Researcher: The target is a Mur ligase C-terminal domain-containing protein from Bacteroidota: MTHNADSTVYTDFAHAPSKVMATLAAIKEQNSGKHIIACLELHTYSSLSPNFLPQYKNTLNLADKAIVFYSKHASEIKRLETLKDHEIKSAFNRADLVVAKTKEDLETFFGFRLNNTIVVFMSSGNFDNLDIKKLSATIIN

The starting design is a 67-residue minibinder: QPKYDYTKVTDEELRSMSDAEAKAFIKENKRRYKSGESPEEALQLLRRAKLYSSSGIEVAKAIKELQ

This is the structural model for those sequences.
Amino acid sequence: MTHNADSTVYTDFAHAPSKVMATLAAIKEQNSGKHIIACLELHTYSSLSPNFLPQYKNTLNLADKAIVFYSKHASEIKRLETLKDHEIKSAFNRADLVVAKTKEDLETFFGFRLNNTIVVFMSSGNFDNLDIKKLSATIIN
Amino acid sequence: QPKYDYTKVTDEELRSMSDAEAKAFIKENKRRYKSGESPEEALQLLRRAKLYSSSGIEVAKAIKELQ
């Protein structure tokens, strides 16, 4: 169950900057008047690279609340330099960006029923085995 | 002297709080809730802060502790 009259949870494989922006635009157009929470996982070699990360500038601006999931586990497996929170926030050009580092961070944030809200999870990965169906049940219930 | 009146923050002030300012905001409103000093107001401020603050995960943790 990913939908009720007040709130909807979307999942999308968008992860490249242009795809992320296009997905949010489509969701916003279809859900006028709703609060939009975007949750993007930085999972690929490109999205975890400090040289590429600035291409995400303003891509989340259509969301009312933005969360970036950045697991040190993913960067360590790919042998990439660990990004600091301020680097991520600066790259997206968004001072209110929340940086989540574990699936437990996301479980805590989304551990409440939400009203009049669209949540969109965007990733080429799985948020370190996050159970999005369980989270969706909490969000919608 | 704190930069914000933690009982009367605007949405823009919540968006612009540093991590340290958000921690102090959370601490004060948890104190207000636990002591019974305007506890409904304190909880509503924490709920609003979850939506706007870059420390939204820490705010969410605080709300769960109070409930």

Where does it sit?

Modeller: It covers the target's strand residues Val98 and Ala100, a helix carrying Asp105, Thr108 and Phe109, and the following loop at Gly111 and Phe112. It also meets the target's Lys65 and Asp96. Every structure and outcome here is a model prediction, not an experimental result.

Researcher: In the binder's fourth helix, Ile57 touches target Val98, Ala100, Asp105 and Phe109, while Ala60 touches target Thr108 and Phe112. Explain what I57T/A60I does to binding.

Modeller: It greatly impairs predicted binding, leaving no reliable bound arrangement. Threonine offers less nonpolar surface and isoleucine at 60 may crowd the target, but this variant cannot separate the two effects.

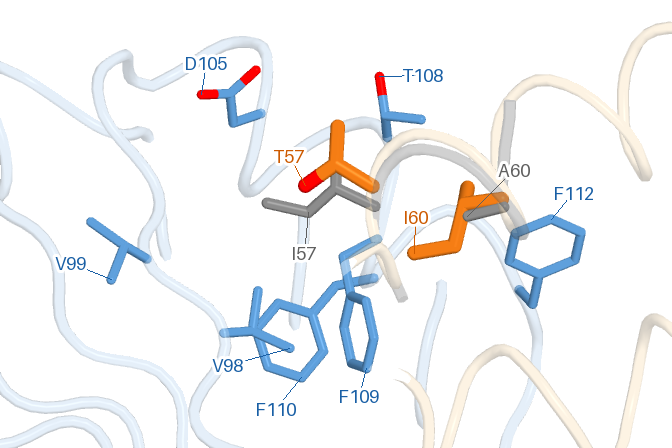
I57T/A60I laid onto the earlier pose, with old side chains gray, new ones orange and target residues, including Val98, Phe109 and Phe112, blue. Only one of the repeated predictions is pictured each time, with dashes for its possible hydrogen bonds; the text goes by what most predictions agree on, which may be fewer bonds.

Researcher: Rate I57R, which replaces that same isoleucine by itself: helps, hurts, or neutral?

Modeller: It hurts badly in the prediction, and the binder has no convincing placement. Arginine probably brings too much length and charge into a largely hydrophobic patch, even with target Asp105 nearby.

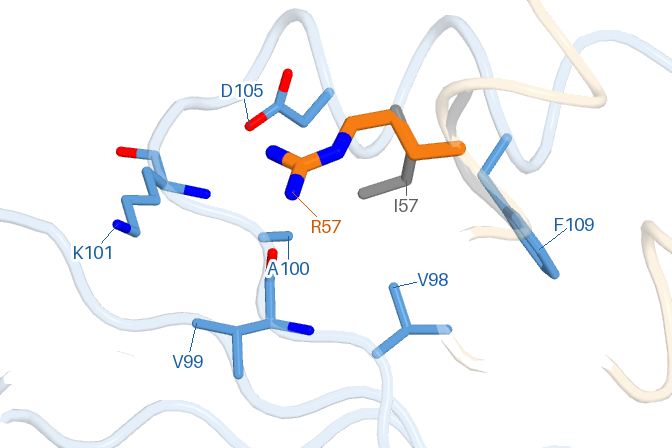
I57R laid onto the earlier pose, near target Val98, Ala100, Asp105 and Phe109.

Researcher: Does A60I alone, at the alanine facing target Thr108 and Phe112, improve affinity?

Modeller: No, predicted affinity drops sharply, and the docking becomes uncertain. The binder's helix likely lies too close to the target here to fit a branched side chain.

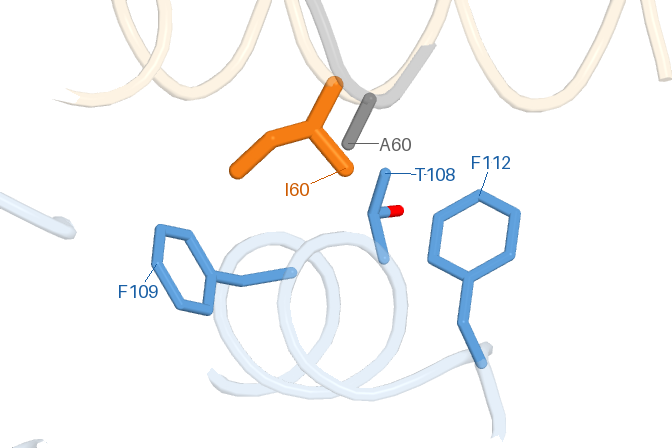
A60I beside target Thr108, Phe109 and Phe112.

Researcher: Arg15, in the binder's first helix, rests against target Asp96 and forms a salt bridge with it. Is binding gained or reduced with R15L?

Modeller: Much reduced, by prediction, with no dependable complex to inspect. Leucine cannot make the salt bridge, though whether charge or shape is responsible is unclear.

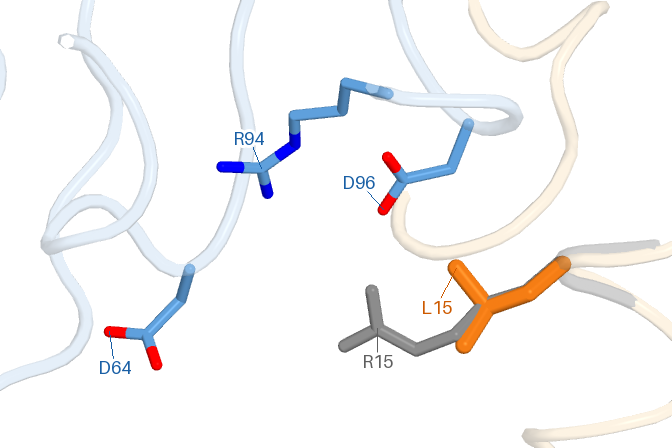
R15L laid onto the earlier pose, near target Asp64, Arg94 and Asp96.

Researcher: The binder's loop residue Ser54 also touches target Asp96. Is replacing both neighbours, with R15Q/S54E, harmful or helpful?

Modeller: Very harmful to the modelled complex, whose geometry is no longer clear. Removing a positive charge and adding a negative one beside an aspartate could cause repulsion, but neither replacement can be blamed individually.

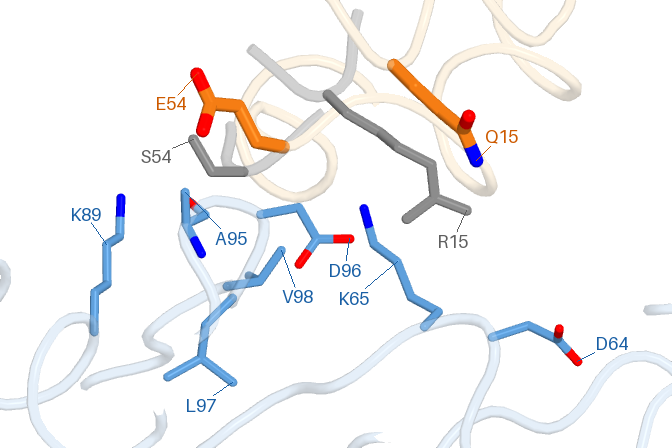
R15Q/S54E with target Lys65, Lys89, Ala95 and Asp96.

Researcher: Lys50, in the binder's third helix, hydrogen-bonds to the backbone of target Phe109 and lies against Phe109 and Phe112. Predict the consequence of K50E for engagement.

Modeller: Probably far weaker engagement, and no trustworthy placement emerges. The shorter, negatively charged glutamate likely suits the aromatic surroundings poorly, and it cannot donate a hydrogen bond to a backbone carbonyl.

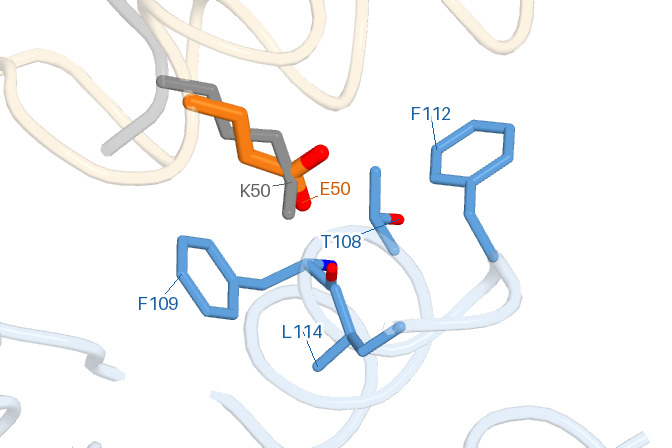
K50E beside target Thr108, Phe109, Phe112 and Leu114.

Researcher: Explain what K50R, at the same lysine, does to binding.

Modeller: It enhances predicted binding and succeeds the starting design as the running best. Arg50 keeps the backbone hydrogen bond and both phenylalanine contacts, although binder Ala60 loses touch with target Phe112, and binder Lys64 with target Gly111. The broad, flat guanidinium group may fit against the rings better than lysine's tip.

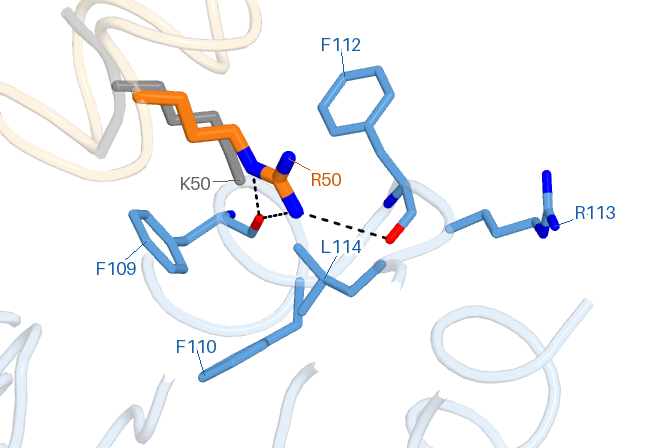
K50R among target Phe109, Phe112, Arg113 and Leu114.

Researcher: How does R50W rate, replacing that arginine against target Phe109 and Phe112?

Modeller: It helps in the prediction and becomes the running best. Trp50 retains the hydrogen bond and both ring contacts while also reaching target Leu114. Elsewhere, binder Leu51 meets target His35, binder Ala60 and Lys64 pick up contact with target Phe112, and binder Lys61 leaves target Thr108. The indole plausibly succeeds by combining a hydrogen-bond donor with a large nonpolar face.

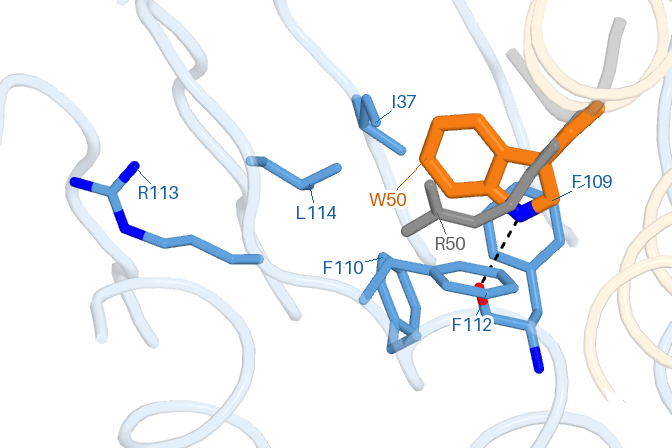
R50W with target Ile37, Phe109, Phe112 and Leu114.

Researcher: Does S54L, at the binder's loop serine touching target Asp96, improve affinity?

Modeller: No, computed affinity falls steeply, and the binder finds no settled position. Leucine may be too large and greasy to sit beside that carboxylate.

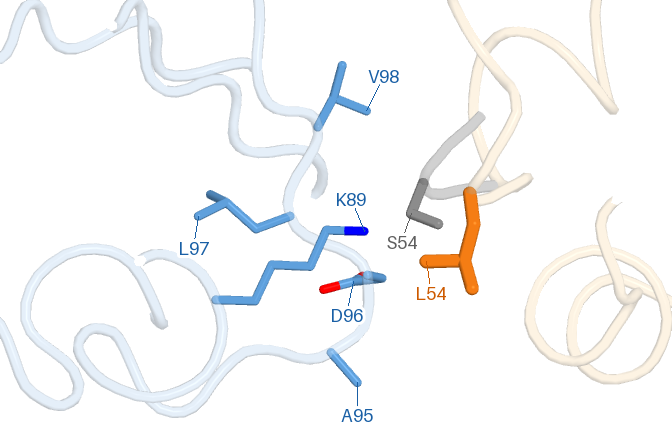
S54L near target Lys89, Asp96 and Val98.

Researcher: Ile63, in the binder's fourth helix, leans on target Phe112. Is binding gained or reduced with I63A?

Modeller: Predicted binding is greatly reduced. Ala63 still touches Phe112, but a methyl group presumably buries much less of the ring. Keeping a contact need not preserve its contribution.

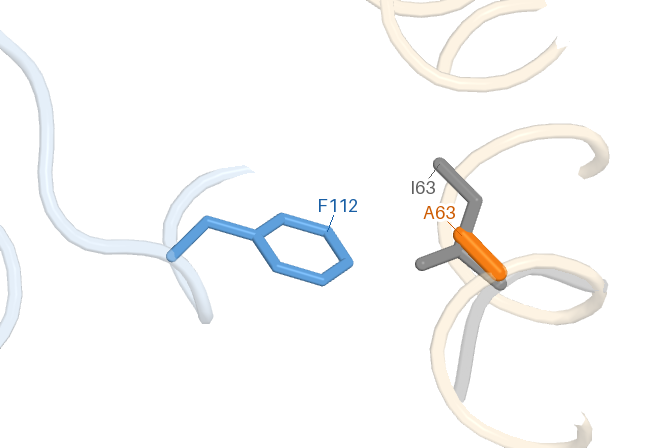
I63A beside target Phe112.

Researcher: The binder's loop residue Ser38 has no consistent target contact, while Trp50 touches target Phe109, Phe112 and Leu114. Is S38G/W50R harmful or helpful?

Modeller: Harmful, as modelled. Arg50 keeps the hydrogen bond and the phenylalanines but gives up Leu114. Binder Ala60 loses target Phe112, while binder Tyr52 and Lys61 gain target His35 and Thr108, respectively. This fits the earlier preference for tryptophan, though the glycine may contribute too.

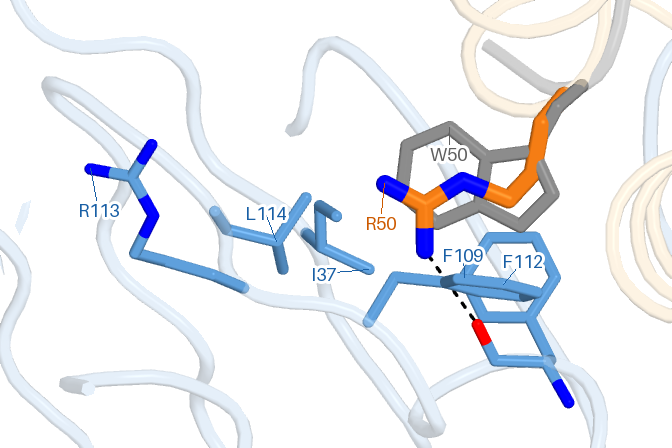
W50R with target Ile37, Phe109, Phe112 and Leu114.

Researcher: The binder's loop residue Ser53 hydrogen-bonds through its backbone to target Lys65. Predict the consequence of S53V.

Modeller: Probably weaker engagement in the computed complex. The backbone bond survives, but binder Lys64 loses contact with target Phe112. Branched valine might strain the loop; the local contacts offer no explanation.

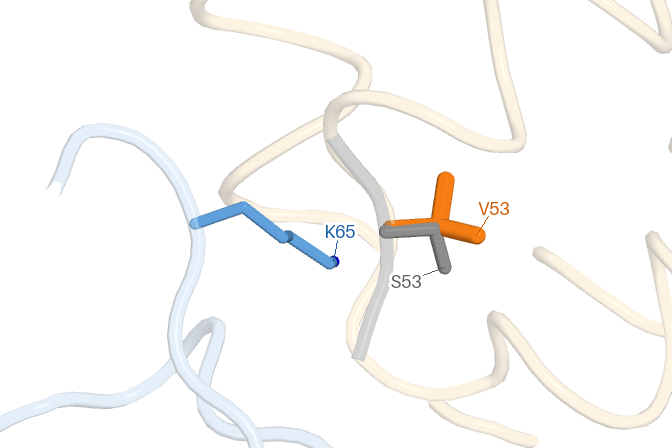
S53V beside target Lys65.

Researcher: Lys64, in the binder's fourth helix, lies against target Gly111 and Phe112. What does K64R do to binding?

Modeller: It leaves predicted binding about unchanged, so lysine stays. Arg64 touches Phe112 and hydrogen-bonds to the Gly111 backbone, perhaps just trading one contact for another of similar value.

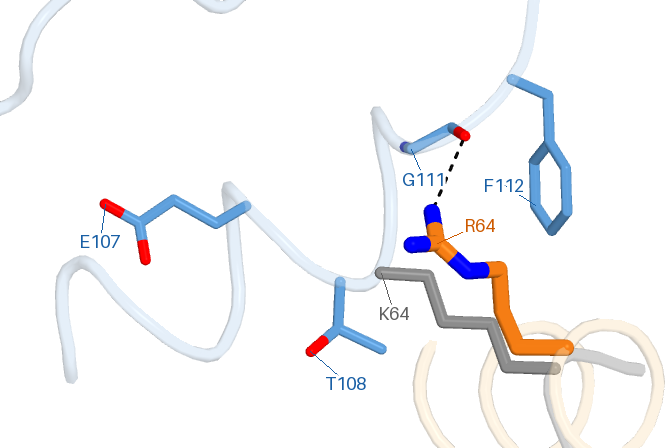
K64R near target Glu107, Thr108, Gly111 and Phe112.

Researcher: Rate S54Y, at the binder serine next to target Asp96.

Modeller: It hurts predicted binding severely, leaving no credible bound structure. Together with leucine, and less directly the paired glutamate replacement, tyrosine suggests that this loop position has little room.

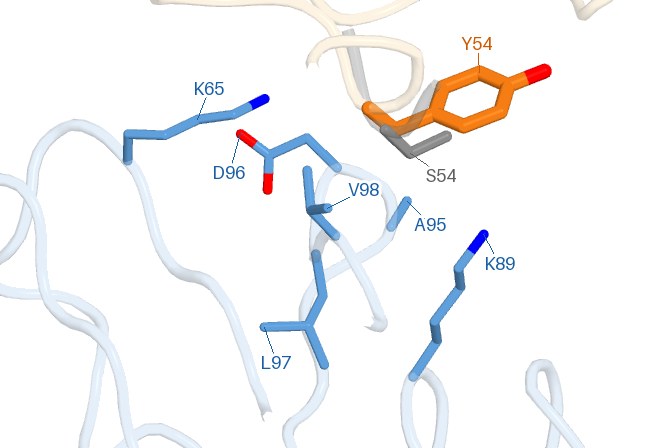
S54Y with target Lys65, Lys89, Asp96 and Val98.

Researcher: Binder Arg15 still forms its salt bridge with target Asp96, and Tyr52, in the binder's third helix, only grazes target Lys65 and Asp96. Does R15I/Y52F improve affinity?

Modeller: Yes, predicted affinity improves, and both replacements enter the running best. Ile15 lies against target Ala95 and Asp96 without a salt bridge, while Phe52 remains peripheral. Binder Lys61 regains target Thr108, and binder Leu51 loses target His35. The Ala95 contact may help, but this pair alone cannot assign the credit.

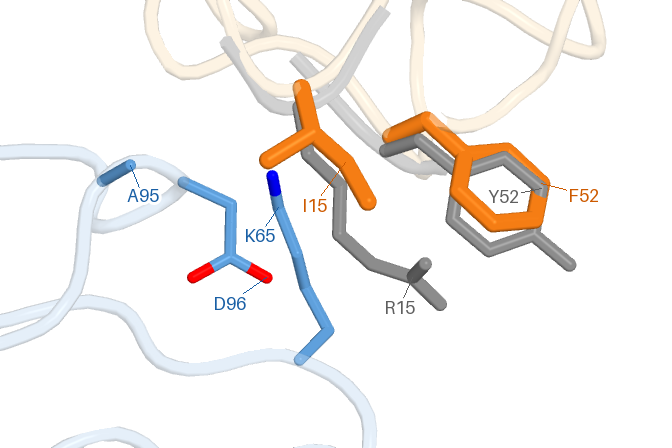
R15I/Y52F beside target Lys65, Ala95 and Asp96.

Researcher: I15R replaces that isoleucine against target Ala95 and Asp96, leaving binder Phe52 in place. Is binding gained or reduced?

Modeller: Reduced, in the prediction. The salt bridge returns, as does binder Leu51's contact with target His35, but the Ala95 contact disappears. Isoleucine is therefore favored over arginine in this setting, possibly for its fit. Hydrophobicity alone is a doubtful explanation, since leucine fares so poorly in the starting design; either its shape or the different surrounding sequence could account for that.

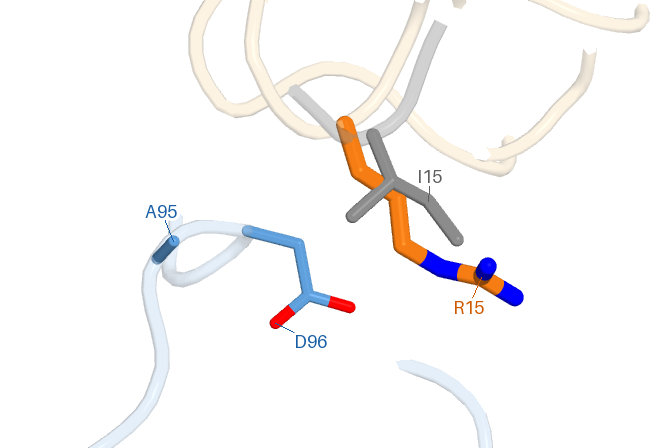
I15R beside target Ala95 and Asp96.

Researcher: Which design is best overall?

Modeller: The one carrying R15I/K50W/Y52F relative to the start. It is predicted to bind far better than the starting design, with a confidently modelled interface: QPKYDYTKVTDEELISMSDAEAKAFIKENKRRYKSGESPEEALQLLRRAWLFSSSGIEVAKAIKELQ

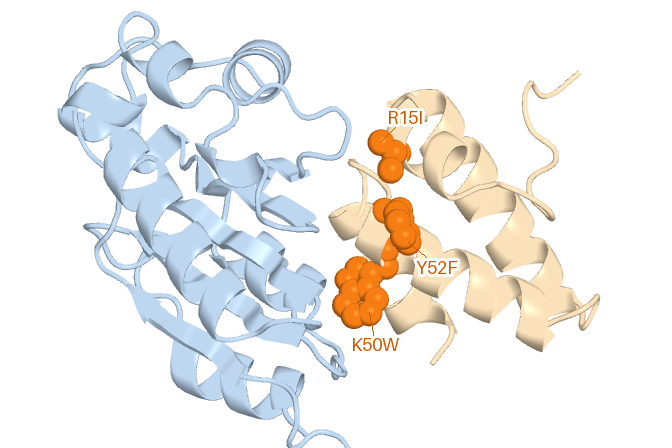
The whole final complex, with the target pale blue, the binder pale orange and the side chains changed by R15I/K50W/Y52F as orange spheres.

Researcher: What does this target want from a binder?

Modeller: The predictions favor close nonpolar coverage of the target's Phe109 and Phe112. At binder position 50, tryptophan does best, extending to target Leu114 while keeping the hydrogen bond to the Phe109 backbone. Arginine comes next, then lysine, and glutamate is one to avoid.

Along the binder's fourth helix, they favor isoleucine at 57 over the patch around target Val98, a small alanine at 60, and isoleucine's bulk at 63 against target Phe112. Avoid arginine at 57, enlarging 60 or trimming 63. Lysine and arginine serve about equally at 64.

Near target Lys65 and Asp96, they favor serine at binder positions 53 and 54, with bulky replacements at 54 especially costly. At binder position 15, isoleucine against target Ala95 outperforms a salt bridge when the binder also carries Trp50 and Phe52, though Phe52's own contribution is unresolved and leucine cannot be assumed to substitute.